# Reshaping a minibinder's interface with a siderophore-interacting protein

The target was the siderophore-interacting protein of Longimycelium tulufanense.

Target sequence: MKGRPVRVDHQRFTALYHDTYRTVHAYVYRRLPPDDVADVVAETYLAAWRRLDTVPVADPVPWLLATARNLVMTAWRTRRHRTALTVALAELTPVATEPDVAERLAVFHAVARLSAADRDLLLASAWDGLSTGQIAAVLGCSYNAAAMRLHRARTRLADALQTVTVEGVTP

Starting binder: NKEEKKKKKKELEDAETEARQGLNIVIEAIKITDDKKLRKKLEKAKKALEDLLDKIAKKLKELE

In silico complex, binder last:
């Protein structure tokens, strides 16, 4: 085993942080409320410091996002926030008089009922703008496996939305 | 009181996070659907999420 000088590790970690912070922060910001973002970003970089030898030198972003994703998934499992949007809608827009409110709520509920994994994949594609190859790197799986998982997430979303269409449509 | 304000702020921030996620997923669904009636419903949902986000932002500013 060959020891590295502590100063070299600090210089490499500092460069890593500077080069990747905006990407990691944006990923977490899109998934968690503001109060939780800083802690998860900090925990991501703490993990990177502890395992610096395992972080790829040439392309560290997938490793960092995989780490952040695990922390986000843990945060989502420990929180019951599927009702926050419904409560806010009821309090801020008492729209019981609008004829299409039930249809709008059904779309919101279809999106809110997505599994954590499906939500992450759809956000990764739709909002983060990650390619299938980048998603595969984050998930630690083959390109074909990532493509299949993304396709399944999109299919489950479409099926949920088709239910909304059938209930609310008379040709 | 101060503790009720903090709880309300956190609830609104949770709702804002959910609404932004929903908005971006709905925008993508609009792009990929070929069902015109579903697209119209999605456009209405998009507008409703945008309006809700504006109201949440105003309420959060009031609680500062």
């Amino acid at each position: 085993m060959k020891g590295r000088p502590v100063r070299v590790d600090h210089q490499r970690f500092t460069a890593l942080y500077h080069d990747t912070y905006r990407t990691v922060h944006a990923y977490v910001y899109r998934r968690l409320p503001p109060d939780d973002v800083a802690d998860v970003v900090a925990e991501t970089y703490l993990a990177a410091w502890r395992r610096l030898d395992t972080v790829p030198v040439a392309d560290p972003v997938p490793w960092l996002l995989a780490t952040a994703r695990n922390l986000v998934m843990t945060a989502w499992r420990t929180r019951r926030h599927r009702t926050a949007l419904t409560v806010a809608l009821a309090e801020l827009t008492p729209v019981a008089t609008e004829p299409d409110v039930a249809e709008r709520l059904a779309v919101f509920h279809a999106v809110a009922r997505l599994s954590a994994a499906d939500r992450d994949l759809l956000l990764a594609s739709a909002w983060d703008g990650l390619s299938t190859g980048q998603i595969a790197a984050v998930l630690g799986c083959s390109y074909n496996a990532a493509a299949m998982r993304l396709h399944r997430a999109r299919t489950r979303l479409a099926d949920a939305l088709q239910t909304v269409t059938v209930e609310g449509v008379t040709p | 009181n101060k503790e009720e304000k903090k709880k309300k702020k956190k609830e609104l921030e949770d709702a804002e996070t959910e609404a932004r996620q929903g908005l971006n997923i709905v925008i993508e669904a609009i792009k990929i659907t070929d069902d015109k009636k579903l697209r119209k419903k999605l456009e209405k949902a998009k507008k409703a999420l945008e309006d809700l986000l504006d109201k949440i932002a105003k309420k959060l500013k009031e609680l500062e």

All structures and outcomes here are computed predictions, and none was tested by experiment.

## The first helix and its target neighbours

The first step combined K8M and E28W in the binder, replacing residues that formed salt bridges with target E91 and R154, respectively. The variant came out behind the starting design in the prediction. It could not be placed reliably on the target. Losing the charge pairs is a plausible cause, though neither mutation was tested alone.

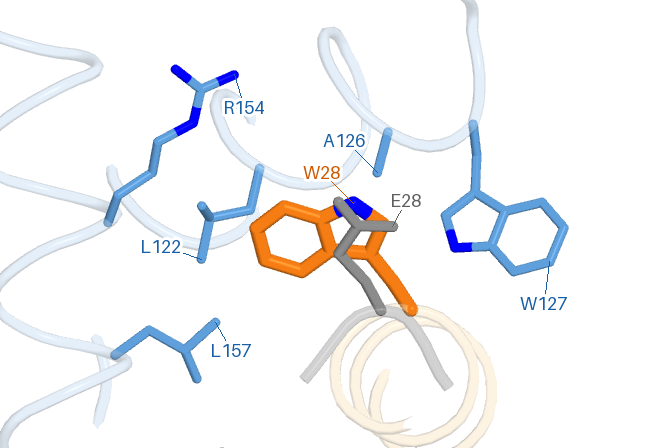
E28W near target A126 and R154, with the old side chain in gray, the new one in orange and target residues in blue. In every panel, a dashed line is a polar contact in that particular model; the text counts only contacts that most of the models share.

Again from the starting design came L12R, A15T and Q21F. Binder L12 grazed target L92, A15 rested on target A84, and Q21 lay against target L123 while hydrogen-bonding to the backbone of R30 and R31. Predicted binding was much weaker, with no dependable pose. Phenylalanine cannot replace those hydrogen bonds and may have been too bulky, but the other mutations could share the blame.

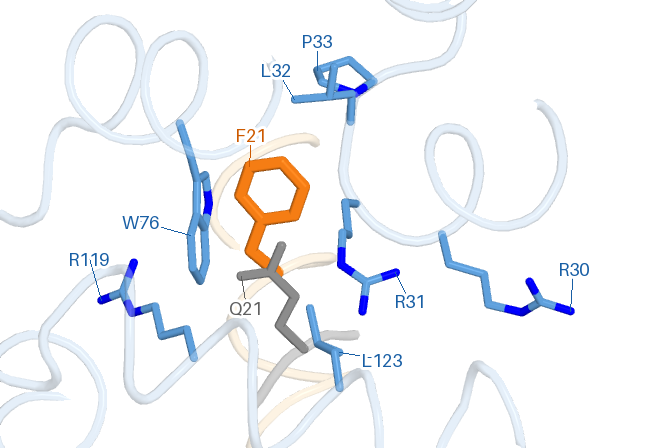
Q21F beside target R30, R31 and L123.

L12V alone shortened the leucine that brushed target L92. This was predicted to be deleterious, and the binder's placement became uncertain. So light a contact does not readily explain the result.

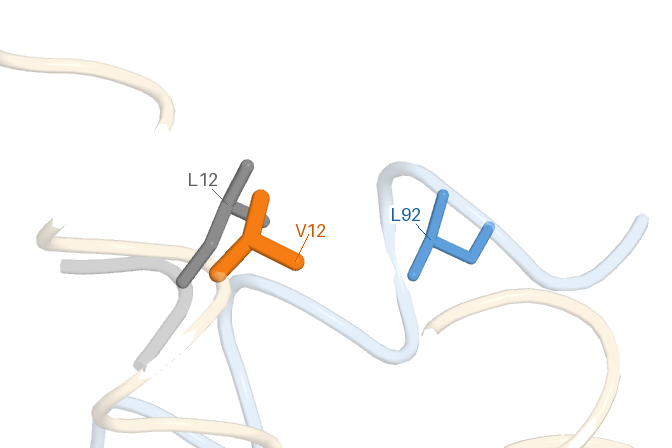
L12V opposite target L92.

The next step paired E18L with K59A. Binder E18 packed against target R82, A84 and L85 and hydrogen-bonded to the L85 backbone, whereas K59 had no lasting partner. The pair fell behind in the prediction and gave no trustworthy complex. Leucine probably suited the arginine's surroundings less well than a carboxylate had.

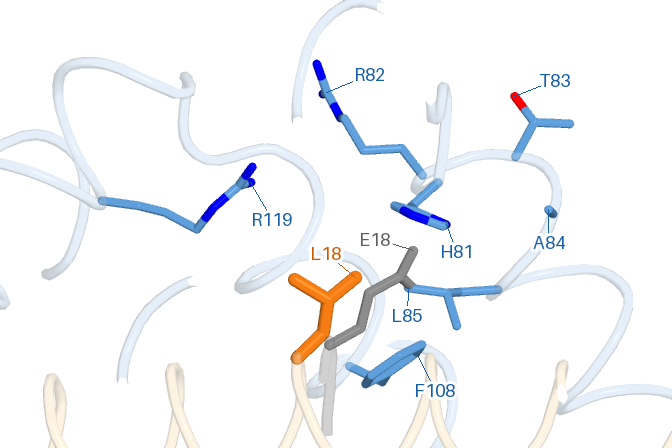
E18L among target R82, A84 and L85.

## Around target L85 and P33

On the binder's second helix, L52E put a charge where leucine had met target L85, L89 and L92. The mutant was predicted to bind more weakly. No clear pose emerged, but the likely cost was stripping water from a carboxylate among leucines that offered it no polar partner.

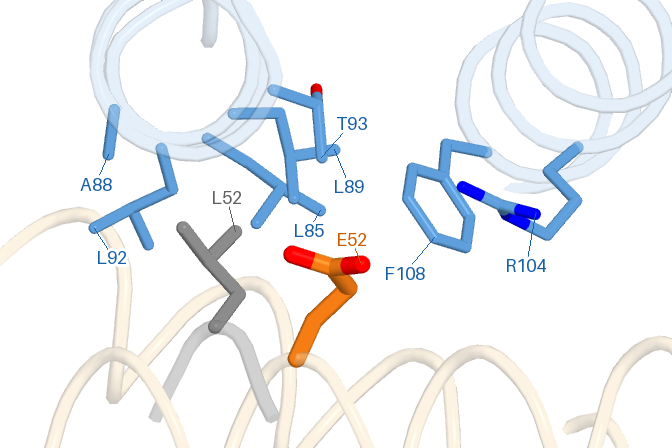
L52E facing target L85, L89 and L92.

A15G and A19P changed two binder alanines, the first lying on target A84 and the second just reaching target L85. The prediction put this variant far behind, without a settled placement. Glycine loosens a helix and proline interrupts its backbone hydrogen bonds, so damage to the first helix may have mattered more than either contact.

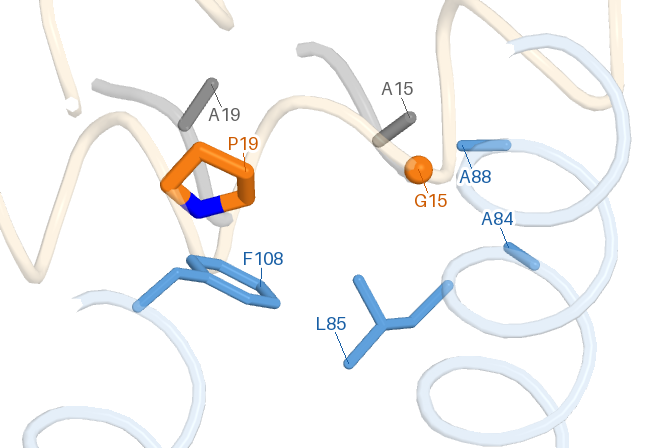
A15G and A19P near target A84 and L85.

T17F introduced a ring where the binder's threonine sat against target loop residues L32 and P33. It was predicted to be deleterious and left the binding mode unresolved. That loop may accommodate a small side chain more easily.

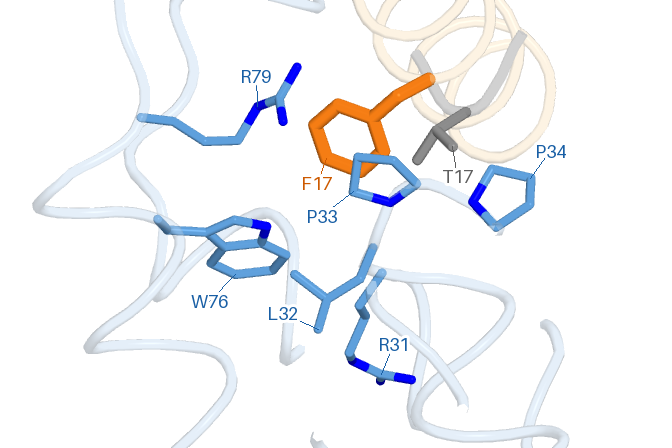
T17F beside target L32 and P33.

## Toward target L122, L123 and R154

E18D shortened the binder glutamate that met target R82, A84 and L85, while E28M replaced the one that touched target A126 and paired with R154. Together they weakened predicted binding, and no reliable pose was found. Aspartate keeps the charge with less reach, and methionine cannot form a salt bridge; either could have been responsible.

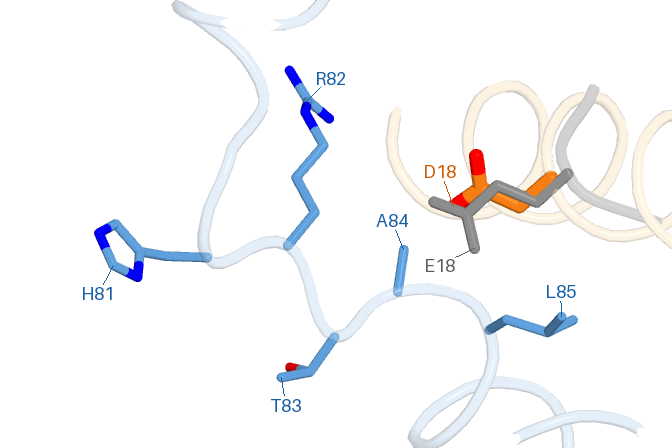
E18D near target R82, A84 and L85.

I25W and L52W enlarged two hydrophobic binder residues. I25 nestled among target V111, L122, L123 and L157, and L52 against target L85, L89 and L92. The combination was predicted to be strongly deleterious. The complex was poorly defined, perhaps because one or both indoles overfilled sites that had accommodated aliphatic chains.

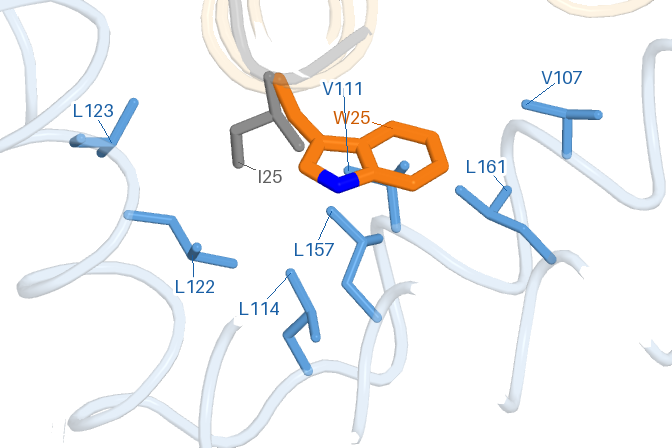
I25W laid onto the earlier design's pose, among target V111, L122, L123 and L157.

Q21I and I25L came next. Binder Q21 touched target L123 and bonded to the backbone of R30 and R31, with I25 one turn along in the patch around target L122. This variant came out far ahead in the prediction and became the working design. I21 lay against target R31, R119 and L123, and L25 against V111, L122 and L123. Binder A29 reached target L157, while E18 lost its hydrogen bond to target L85. Better nonpolar fit apparently outweighed the lost bonds, although the credit cannot be divided between the mutations.

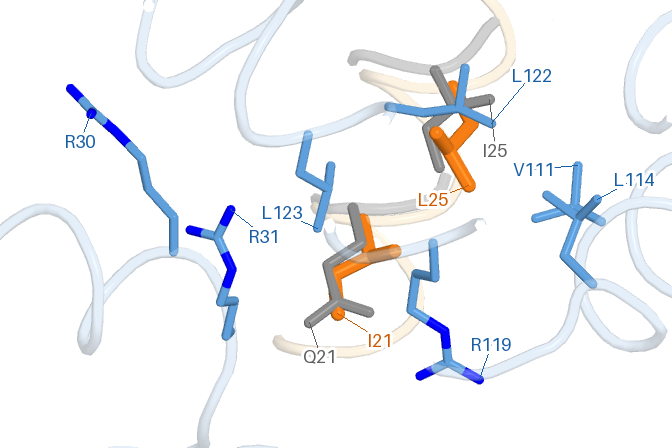
Q21I and I25L with target R31, V111, R119, L122 and L123.

## Target V107, F108 and the surrounding rim

A45W replaced a second-helix alanine that touched target V107. It was predicted to be neutral and was not kept. The tryptophan spread over target E103, V107, L161 and V164, and contacts appeared elsewhere, including binder L38 with target Q162. Why the added packing brought no benefit was unclear.

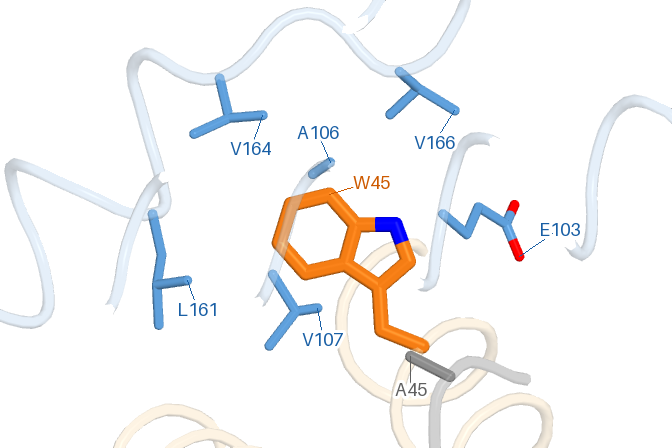
A45W near target E103, V107, L161 and V164.

T17Y, I21Q and I32D were then tried together. Binder T17 met target L32 and P33, I21 met target R31, R119 and L123, and I32 leaned on target R154. The variant was predicted to bind much more weakly and had no credible pose. Undoing the isoleucine at 21 and crowding the loop with tyrosine are both reasonable suspects, and the aspartate's part is unknown.

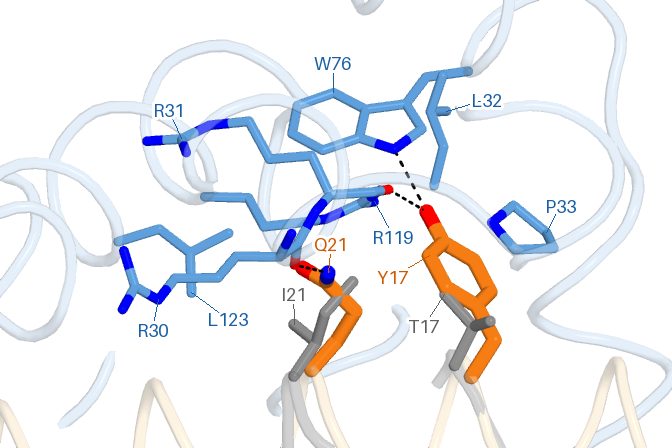
T17Y and I21Q near target R31, L32, P33 and L123.

Another step combined E28R, A48V and K55Q. Binder E28 paired with target R154, A48 touched target R104, and K55 lay on target L92 and bonded to its backbone. The set landed far behind in the prediction, with its position on the target undetermined. Turning a salt bridge into two facing arginines seems the most obvious penalty, though it was not isolated.

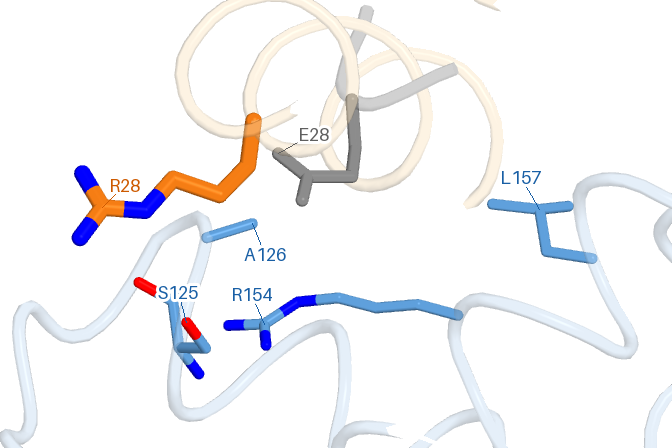
E28R beside target A126 and R154.

G22V, I32N and A48S followed. Binder G22 scarcely reached target V111, while I32 and A48 rested on target R154 and R104, respectively. The trio was predicted to be beneficial, and all three joined the working design. V22 packed against target F108 and V111, S48 hydrogen-bonded to target R104, and N32 kept no steady contact. Target W127 gained a backbone hydrogen bond with binder N24 and packing from I27, but lost R20. Filling the space beside the glycine and giving the arginine a polar partner may both have helped.

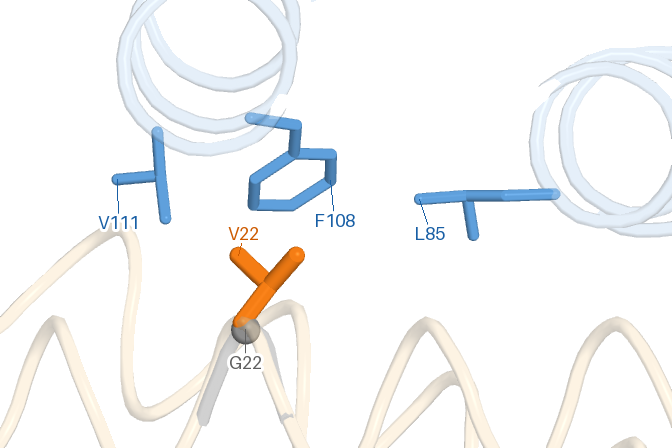
G22V facing target F108 and V111.

## Near target W127 and R31

N24Q lengthened the binder asparagine that packed and bonded with target W127, and I56A trimmed a residue that only skimmed target A88 and L92. Predicted binding was essentially unchanged, so neither was retained. Q24 still lay on W127, though the hydrogen bond and binder I27's contact disappeared, and A56 still brushed L92. These details appeared to matter little.

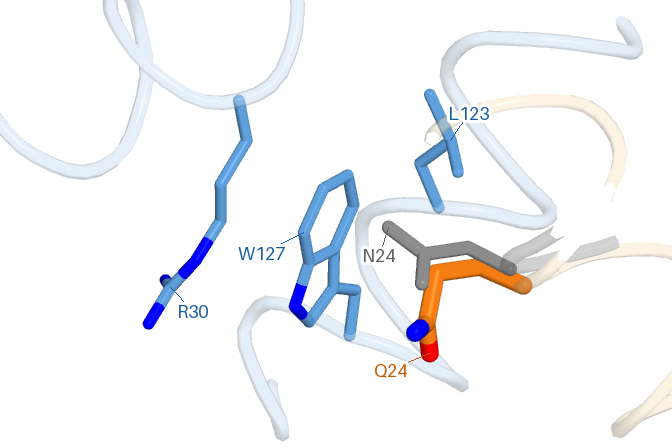
N24Q against target W127.

T17F was tried again on the updated working design, where the threonine still touched target L32 and P33. The prediction placed it far behind. F17 kept both neighbours and added target R31. However, binder E18 traded a salt bridge with target R119 for a bond to the L85 backbone, and target W127 lost its hydrogen bond with binder N24 and its packing with I27. The ring seemingly made room for itself at the expense of contacts along the helix.

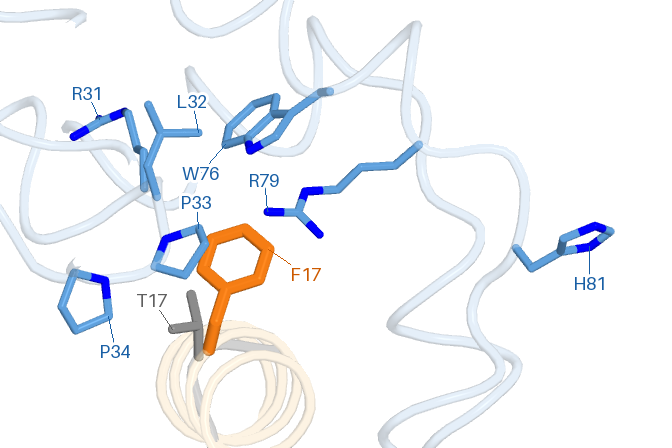
T17F with target R31, L32 and P33.

## From target R119 across to L161

I21E, I27L and L38N altered binder residues that contacted, in turn, target R31 and R119, target W127, and target L161. The set was predicted to be highly deleterious, and no convincing complex formed. Despite the nearby arginines, a charge at 21 may have been a poor substitute for nonpolar packing, as may an amide beside L161.

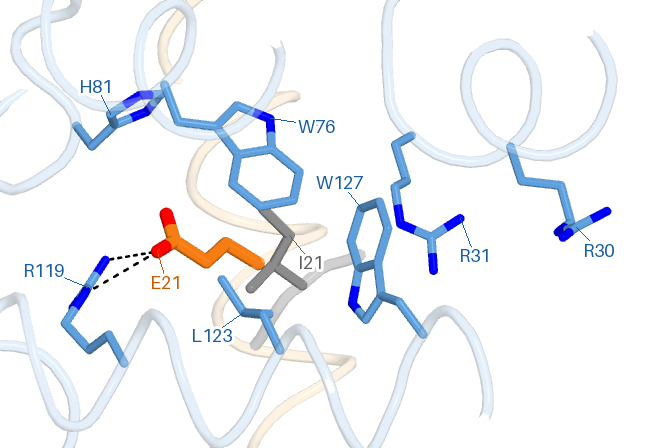
I21E near target R31 and R119.

I21F came with V26G and K41F. Binder I21 lay on target R31 and R119, V26 lightly touched target V107 and V111, and K41 met target T165 and formed a salt bridge with E103. Much weaker binding was predicted, with no well-defined pose. Excess bulk at 21, a more flexible helix and a lost charge pair could each have contributed.

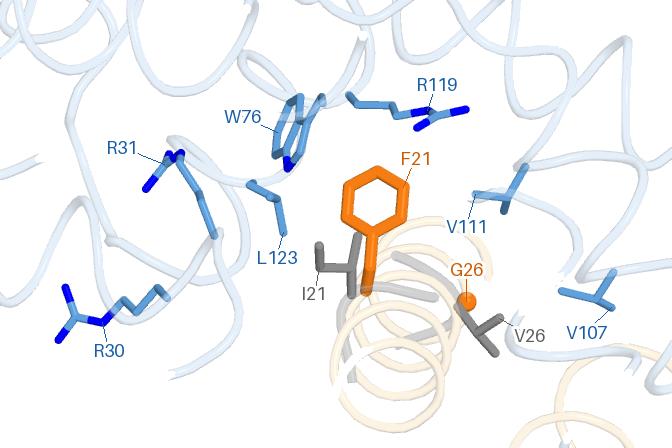
I21F and V26G with target R31, V107, V111 and R119.

A45W was revisited with V22, N32 and S48 now present, the alanine still resting on target V107. The mutant was predicted to bind more tightly and was kept. W45 again covered target E103, V107, L161 and V164, but now also hydrogen-bonded to E103. Binder E18 and A19 gained target F108, and R20 regained target W127. Meanwhile binder K8 lost its salt bridge to E91, A15 its packing on A84, and N24 its bond to W127. The intervening mutations may have seated the binder so that the indole could serve as both a hydrophobic surface and a hydrogen-bond donor.

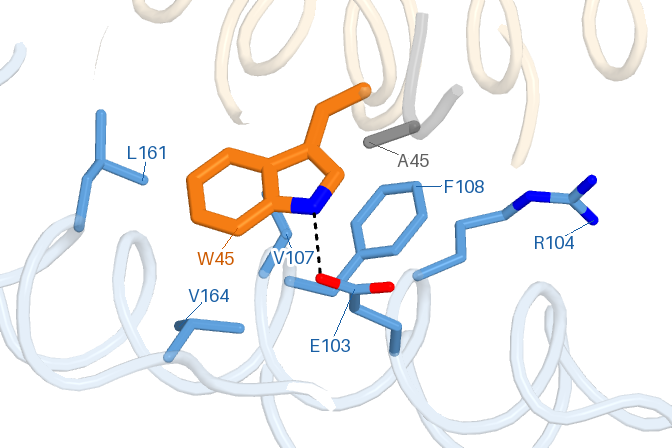
A45W among target E103, V107, L161 and V164.

## The interface as a whole

The best design carried Q21I, G22V, I25L, I32N, A45W and A48S. It came out far ahead of the start in the prediction, with a confidently modelled interface.

Final binder: NKEEKKKKKKELEDAETEARIVLNLVIEAIKNTDDKKLRKKLEKWKKSLEDLLDKIAKKLKELE

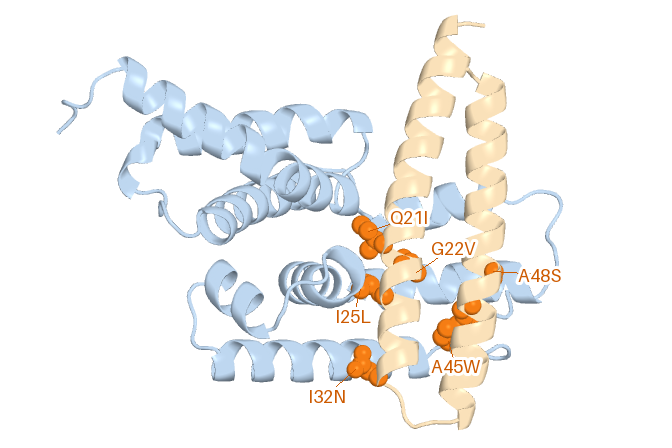
The final complex, with the target in pale blue, the binder in pale orange and side chains that differ from the start as orange spheres.

The predictions favored medium-sized aliphatic side chains at the centre of the binder's first helix: I21 against target R31 and L123, V22 against F108 and V111, and L25 against L122, L123 and L157. On the second helix they favored leucine at 52 and, once the surrounding residues had changed, tryptophan at 45. Binder L42 and L49 extended this surface onto target L161 and F108 but were never varied.

Around that core, the favored design met target arginines with acidic or polar groups: binder E18 with R82 and R119, E28 with R154, and S48 with R104. These preferences, like those at 21, 22 and 25, came from combined mutations and remain tentative individually.

Single mutations argued against phenylalanine at 17, glutamate at 52 and valine at 12. Combined steps also cautioned against aromatic or charged residues at 21, tryptophan at 25 or 52, losing the acid at 28, and putting glycine or proline into the first helix. The predictions rewarded side chains sized to their sites, and extra contact alone was not enough.